A Nanobody Against a Palm Proteinase Inhibitor-like Protein

A tyrosine sat two residues from the end of the target chain, offering both an aromatic ring and a hydrogen-bonding hydroxyl. The target was a proteinase inhibitor-like protein from the palm family, Arecaceae, possibly a single domain of it, and the binder was a 123-residue nanobody. Every complex was a model, so the structures and binding outcomes were predictions rather than measurements.

Target sequence: MGGYCRRSPDPSGLACPGKMAWLELMGKTANEAVRMIEDDNRYIDNVVVVHERPPGVPSDEVQCCNRVFLIVNDQNIVVEFPYVG

Starting nanobody: QVQLVESGGGLVQAGGSLRLSCAASGRTSNIFLMAWFRQAPGKEREFVAAVDRAGSTDYADSVKGRFTISRDNAKNTVFLQMNSLKPEDTAVYYCAALSFEGRYGRLRAALYWGQGTQVTVSS

Backbone model:
Amino acid sequence: MGGYCRRSPDPSGLACPGKMAWLELMGKTANEAVRMIEDDNRYIDNVVVVHERPPGVPSDEVQCCNRVFLIVNDQNIVVEFPYVG
Amino acid sequence: QVQLVESGGGLVQAGGSLRLSCAASGRTSNIFLMAWFRQAPGKEREFVAAVDRAGSTDYADSVKGRFTISRDNAKNTVFLQMNSLKPEDTAVYYCAALSFEGRYGRLRAALYWGQGTQVTVSS
Repeated sequence: MGGYCRRSPDPSGLACPGKMAWLELMGKTANEAVRMIEDDNRYIDNVVVVHERPPGVPSDEVQCCNRVFLIVNDQNIVVEFPYVG
Repeated sequence: QVQLVESGGGLVQAGGSLRLSCAASGRTSNIFLMAWFRQAPGKEREFVAAVDRAGSTDYADSVKGRFTISRDNAKNTVFLQMNSLKPEDTAVYYCAALSFEGRYGRLRAALYWGQGTQVTVSS
């Protein structure tokens, strides 16, 4: 469910509060991944599950420090590294 | 725009140790995570270890207590110290880097891979 976008507080635009990527979640179920992401970073309140088919993250012109796009296959298994944005 | 070069692979007897290195070059300023993966013949590439720019580490369960990932603070280089090696650790080990890229709007993470270095553990 979408909330509003919290932009980076950093002038470079590269930093968001807390952990920013979860390489360890490759191959986990979507439910496990959402739980771990929210446990690991309290600033994340918008984990958006996106299926790899059709491919890609939806077009979005802003990076949001409170959001992670979680890319899954037809078995709801994470297939790309989750990261803040 | 990021190149990764692994080194340090080779043949070692079970119980032995190896230290892998991965040097990043090119546009490295936006790298926020570096990691090691491995791929054994007939298997899918699997996560081994990662370290972020703050030094926080994470490991696959199969290597915890035996492998240590570290980084050289002065360089864009990460290391994987592999101790107590087993034949099942035999694989090509790949270095990976995540870098934020993009101009306006959402930054995307780009994932870069090295060419891999062979580790063979004999009994």

Numbering ran sequentially along each chain, not by an antibody scheme. That tyrosine was target Y83, and the nanobody's CDR3 lay across it and nearby F81, while framework residues F37 and F47 rested on the target's helical L23. Each design added mutations to the best design so far and was compared with it.

Design 1. The mutations were T to P at position 57 in CDR2, which had no steady target contact, and R to K at position 108 in CDR3, which grazed target Y83. The pair was superior by the score and was carried forward. Neither position gained a contact, and binder L107 stopped packing on target Q63, so the contacts did not explain the gain.

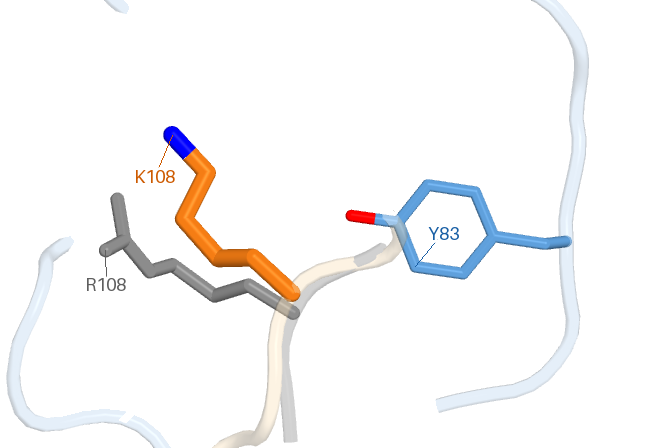
R to K at position 108 beside target Y83, with the old side chain gray, the new one orange and the target blue. These views use one predicted model apiece and draw its polar contacts as dashes; a bond that most other predictions lack is treated as absent in the text.

Design 2. F to V at position 32 in CDR1 came with L to F at position 111 in CDR3. The phenylalanine had packed on target M20 and A21, the leucine on target F81. Computed binding went down, and the binder could not be placed reliably. Shrinking one hydrophobic contact or enlarging the other could have spoiled the fit.

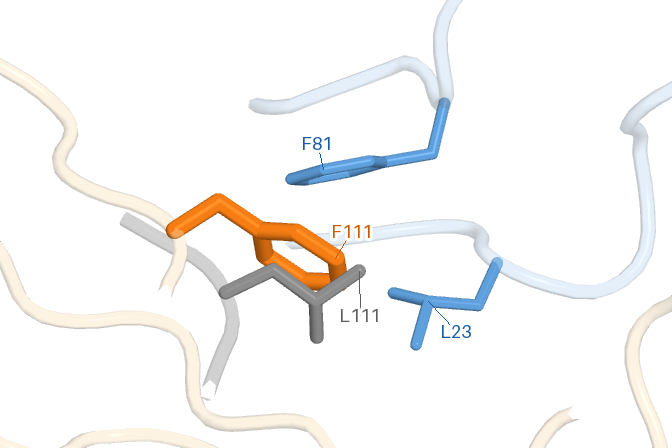
L to F at position 111, with target L23 and F81.

Design 3. L to Q at position 107 replaced a CDR3 leucine that only brushed target Q63 and Y83. Computed binding held level, and the mutation was not kept. The new residue made a backbone hydrogen bond to target Q63, suggesting that the position could accommodate a polar side chain of similar size.

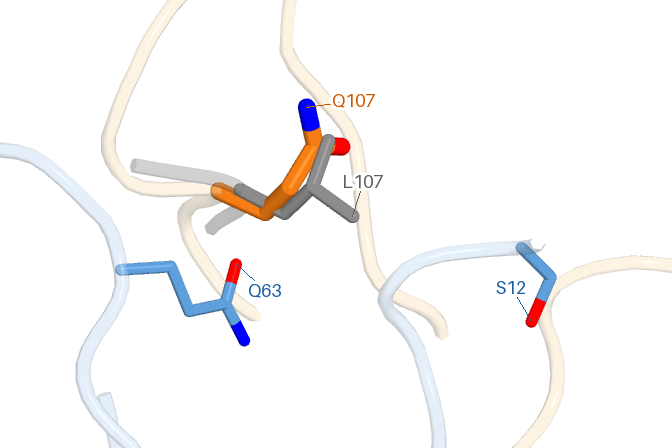
L to Q at position 107, with target S12 and Q63.

Design 4. Two CDR1 mutations came together: F to L at position 32, against target M20 and A21, and A to L at position 35, at the edge of target L23. The result was far inferior by the score, with no dependable binding pose. Losing the flat ring may have hurt, as may crowding a larger residue into the alanine's place.

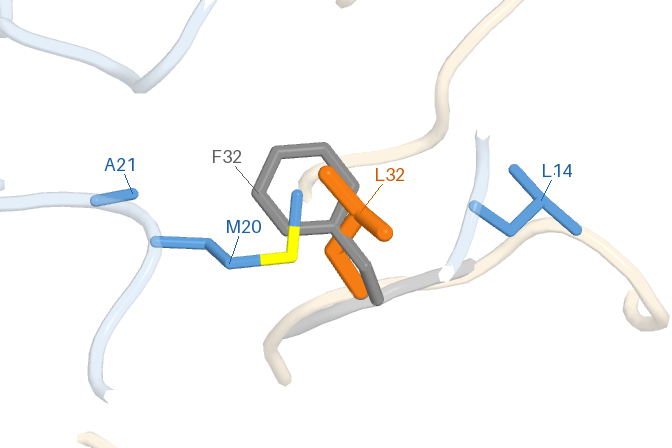
F to L at position 32, overlaid on the earlier pose, with target L14, M20 and A21.

Design 5. R to E at position 53 in CDR2, which grazed target L14, accompanied R to Q at position 106 in CDR3. Binder R106 had packed on target V57, E61, Q63, F69 and Y83 and hydrogen-bonded to Y83, despite the like charge of target R67 nearby. Computed binding fell, and the pose became uncertain. Removing so well-connected an arginine was a plausible cause, though the charge reversal at 53 could have contributed.

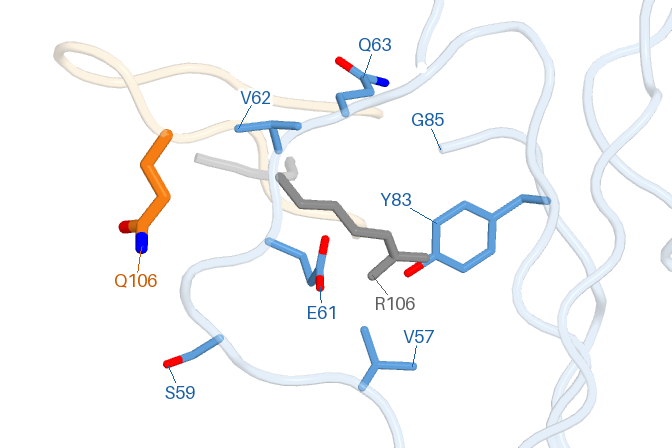
R to Q at position 106, overlaid on the earlier pose, with target residues including E61, Q63 and Y83.

Design 6. R to K at position 106 altered the same contact-rich arginine, while L to V at position 111 shortened the side chain on target F81. This design was inferior by the score and yielded no trustworthy pose. Lysine kept the charge but lacked arginine's flat, hydrogen-bonding tip, and valine had less reach; either might have mattered.

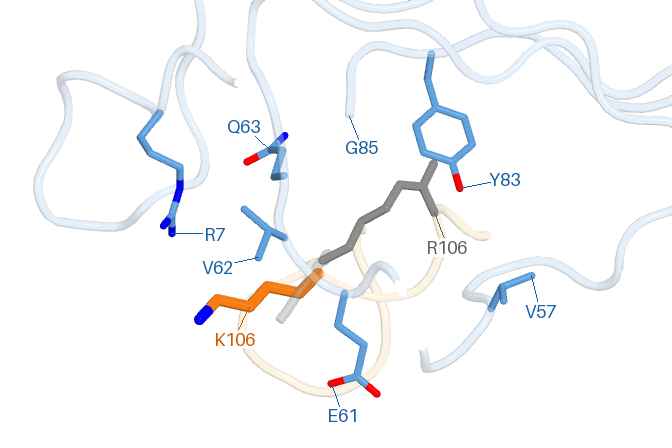
R to K at position 106, with target residues including V57, E61, Y83 and G85.

Design 7. L to A at position 33 trimmed a CDR1 side chain that packed on target L23. Computed binding was essentially unchanged, so leucine stayed. Alanine made no steady contact, which suggested that this contact was dispensable, perhaps because binder F37 and F47 also covered L23.

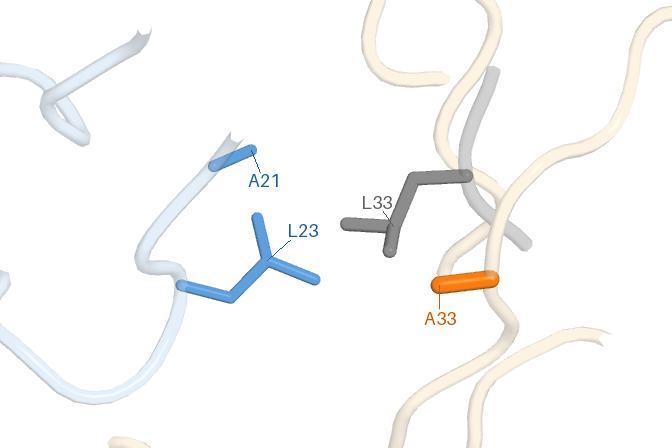
L to A at position 33, with target A21 and L23.

Design 8. The mutations were L to F at position 33, D to E at position 58, F to Y at position 100 and L to T at position 107. Binder L33 had touched target L23, and D58 had a salt bridge with target K19 while lying near the like-charged E24. Binder F100 had packed on target L14, M20 and Y83, and L107 had brushed target Q63 and Y83. Computed binding dropped sharply, leaving no reliable pose. Added bulk at 33 or a hydroxyl among greasy neighbors at 100 were possible culprits, but no mutation could be singled out.

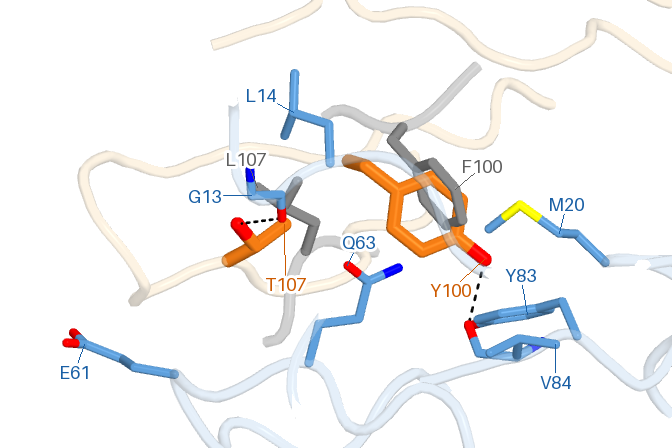
F to Y at position 100 and L to T at position 107, with target residues including L14, M20, Q63 and Y83.

Design 9. D to Q at position 58 neutralized the CDR2 residue between target K19 and E24. By the score it was a tie, and aspartate remained. Glutamine packed on K19 and hydrogen-bonded to it, so losing an attraction and a repulsion together may have roughly balanced out.

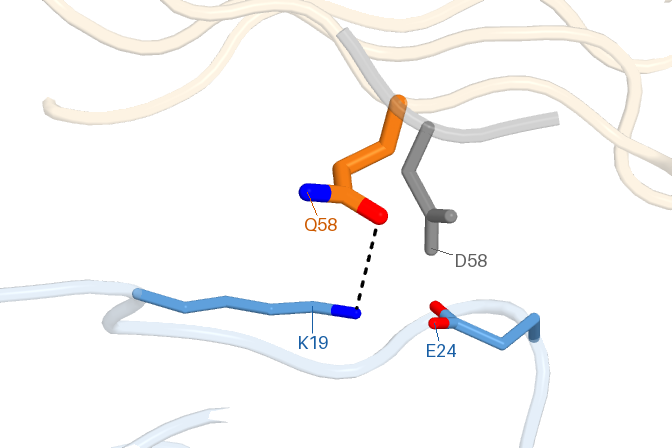
D to Q at position 58, with target K19 and E24.

Design 10. F to Y at position 32 added a hydroxyl to the ring lying on target M20 and A21. Computed binding went up, and this became the best design so far. Tyrosine kept both packing contacts and added a hydrogen bond to the backbone of M20. That bond was the likely benefit, and the retained ring fitted with the poorer showing of the designs carrying valine or leucine here.

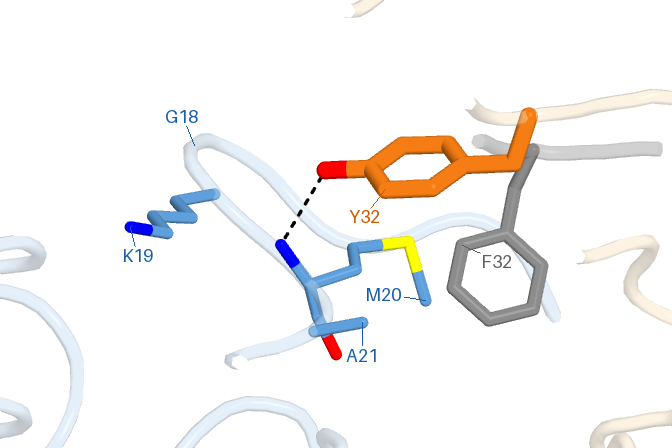
F to Y at position 32, with target G18, K19, M20 and A21.

Design 11. Two CDR3 side chains shrank: L to V at position 98, which packed on target F81, and A to G at position 109, which packed on target F81 and Y83. The combination proved superior by the score and was kept. Valine touched both target L23 and F81, and glycine made a backbone hydrogen bond to Y83. Binder F37 also reached target M26, and L107 packed on target Q63 again. Together, the smaller residues may have let the surfaces settle closer.

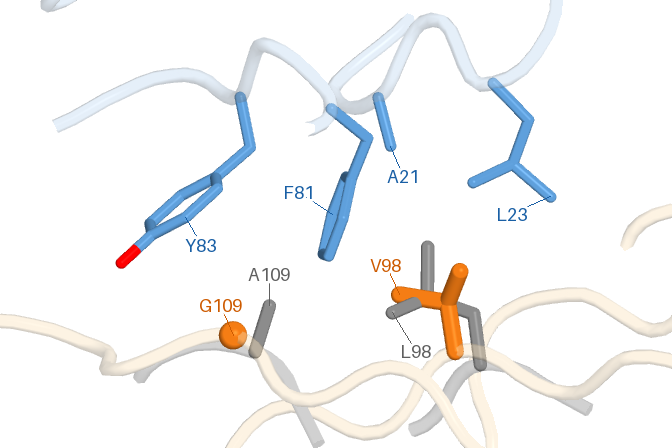
L to V at position 98 and A to G at position 109, with target A21, L23, F81 and Y83.

Design 12. R to G at position 106 was paired with A to P at position 110, which grazed target F81. By then the arginine packed on target E61, V62, F69 and G85 and hydrogen-bonded to the G85 backbone. Computed binding went down steeply. The pose shifted, neither new residue held a steady contact, and binder G105 lost its backbone hydrogen bond with target Q63. The missing arginine probably loosened the loop, although proline could also have distorted it.

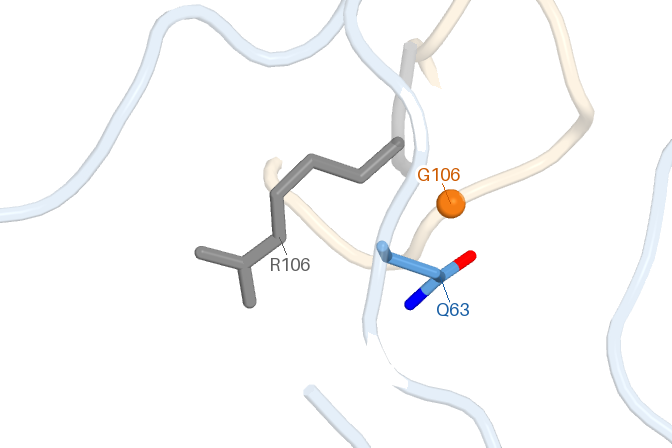
R to G at position 106, with the earlier binder overlaid on the new pose, beside target Q63.

Design 13. G to E at position 102 and K to F at position 108 changed CDR3 residues that lightly touched target L14 and Y83, respectively. The design was neither superior nor inferior by the score, and neither mutation was kept. Glutamate packed on L14, but phenylalanine still only skimmed Y83, suggesting that position 108 was peripheral.

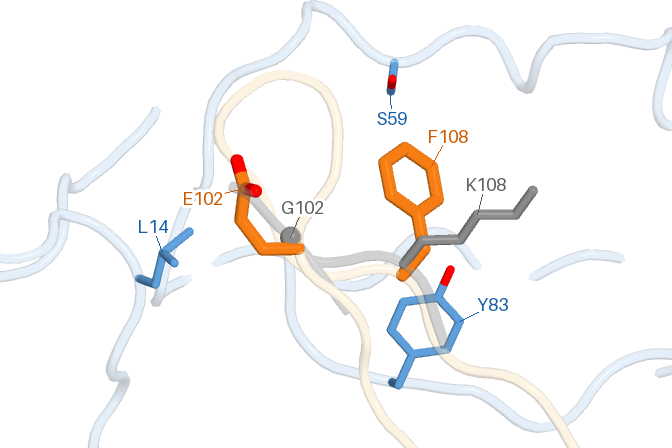
G to E at position 102 and K to F at position 108, with target L14, S59 and Y83.

Design 14. K to M at position 108, at the fringe of target Y83, came with L to Y at position 111, where leucine now packed on target L23, M26 and F81. Computed binding fell a long way. Methionine remained marginal, tyrosine kept only F81, and the bond between binder G105 and target Q63 disappeared. The ring probably fitted this hydrophobic patch poorly, though it was not tested alone.

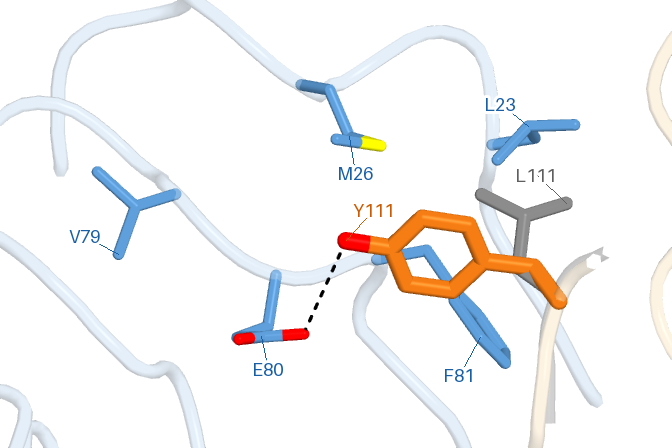
L to Y at position 111, with target residues including L23, M26 and F81.

Design 15. L to G at position 107 removed a side chain from a residue that now packed on target L14 and Q63 and made a backbone hydrogen bond to Q63. This single mutation was far inferior by the score. Glycine merely grazed target Q63, Y83 and V84, and neighboring binder G105 lost its own bond to Q63. A medium-sized side chain apparently helped hold this stretch of backbone in place.

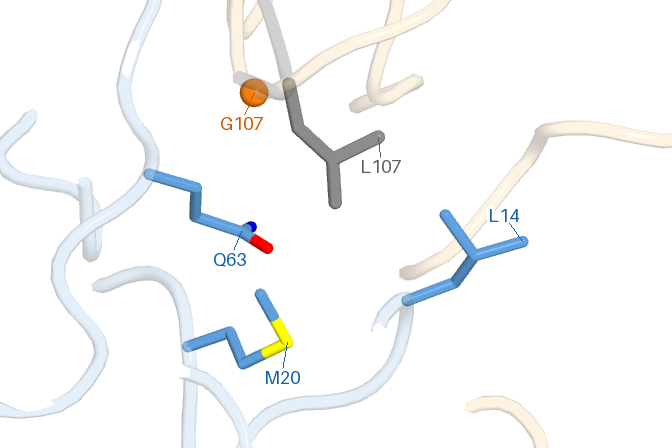
L to G at position 107, with target L14, M20 and Q63.

Design 16. This design combined D to T at position 58, V to I at position 98, R to F at position 106 and G to A at position 109. The old residues had, in order, paired with target K19, packed on L23 and F81, spanned E61, V62, F69 and G85, and hydrogen-bonded to Y83. Computed binding went down heavily. Threonine packed on target E24, isoleucine kept valine's contacts, and alanine traded the hydrogen bond for packing. Phenylalanine touched only target D60 and E61, acidic neighbors that likely suited arginine better, though the blame could not be apportioned.

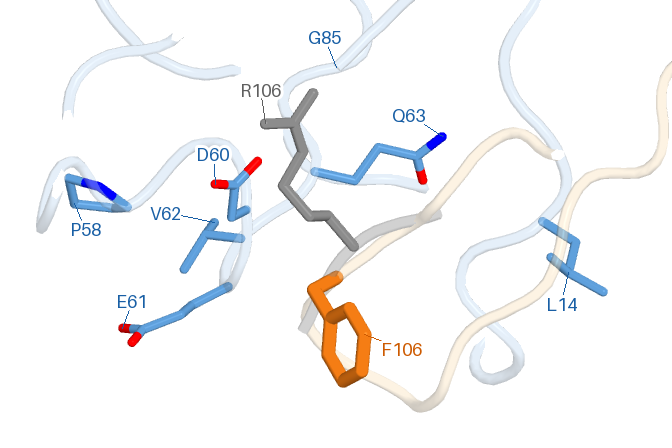
R to F at position 106, with target residues including D60, E61, V62 and G85.

Design 17. L to Y at position 107 put a ring where leucine had met target L14 and Q63. The score marked it as inferior. Tyrosine packed on target G13 and L14 but lost Q63, while binder R106 let go of target F69 and its hydrogen bond to G85. The larger residue seemed to disturb its neighbor.

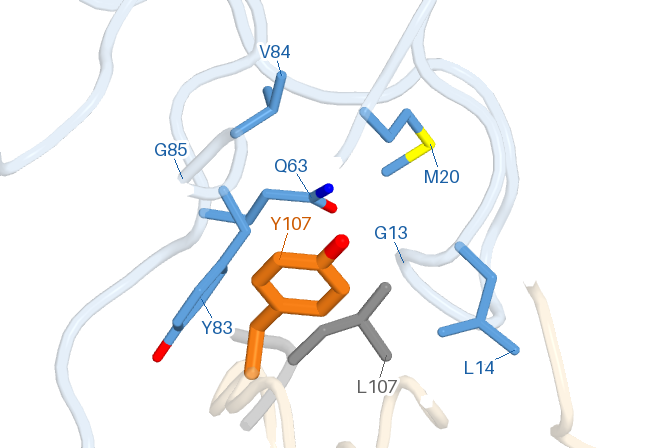
L to Y at position 107, with target residues including G13, L14, Q63 and G85.

Design 18. F to L at position 100 replaced the ring on target A21 and Y83, and G to S at position 109 altered the residue whose backbone bonded to Y83. Computed binding plunged, and no convincing pose emerged. Lost aromatic packing or crowding by serine could each have disrupted the fit around Y83.

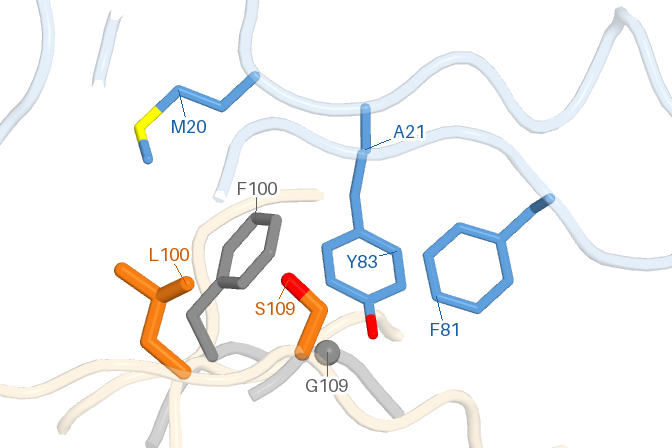
F to L at position 100 and G to S at position 109, with target M20, A21, F81 and Y83.

Design 19. The mutations were L to T at position 33, A to G at position 54, D to T at position 58 and A to S at position 110. Binder L33 had packed on target L23, A54 had no steady contact, D58 lay between target K19 and E24, and A110 grazed target F81. The set was superior by the score and was carried forward. Binder T33 still packed on L23, T58 packed on E24 in place of the charged interactions, and F100 regained target M20; positions 54 and 110 gained nothing. Relieving repulsion may have helped, but neutral glutamine at 58 had only tied, so the cause stayed uncertain.

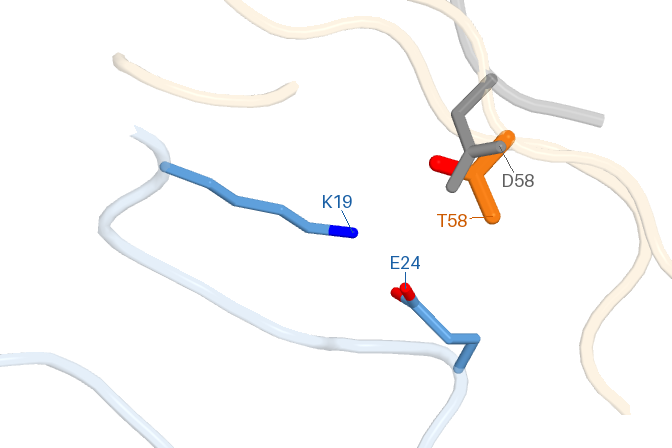
D to T at position 58, with target K19 and E24.

Design 19 was the best overall, with a confidently modeled interface and computed binding far above the start. It combined the mutations of designs 1, 10, 11 and 19.

Final nanobody: QVQLVESGGGLVQAGGSLRLSCAASGRTSNIYTMAWFRQAPGKEREFVAAVDRGGSPTYADSVKGRFTISRDNAKNTVFLQMNSLKPEDTAVYYCAAVSFEGRYGRLKGSLYWGQGTQVTVSS

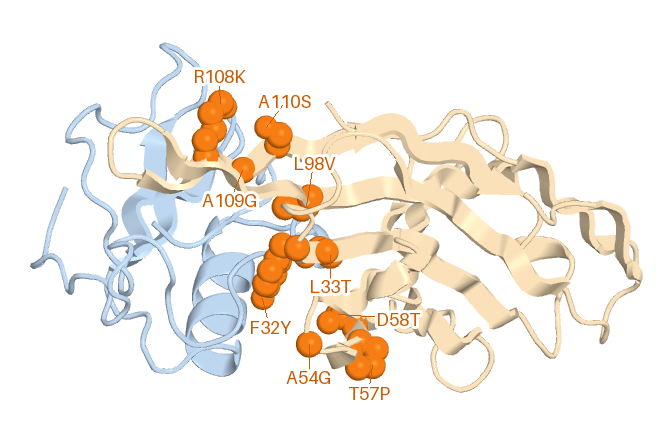
The final complex, with the target pale blue, the binder pale orange and side chains that differ from the start as orange spheres.

The predictions favored a close-fitting hydrophobic surface over target L23, M26 and F81, supplied by binder F37, F47, V98 and L111. Around target M20, A21 and Y83 they favored two rings: tyrosine at 32, bonding to the M20 backbone, and phenylalanine at 100, with glycine at 109 bonding to Y83. Against the target's D60 to Q63 loop they favored arginine at 106, which finally formed a salt bridge with D60 and a hydrogen bond to G85, flanked by G105 and a medium-sized residue at 107, both bonded to Q63. Binder positions 33, 58 and 108 were more forgiving, and the target's K19 did not appear to need an acidic partner.

The clearest things to avoid, by these predictions, were glycine or tyrosine at 107. Every design that replaced binder R106, F100 or L111, or removed the ring at 32, also had lower computed binding, although those warnings came from mutations made in combination.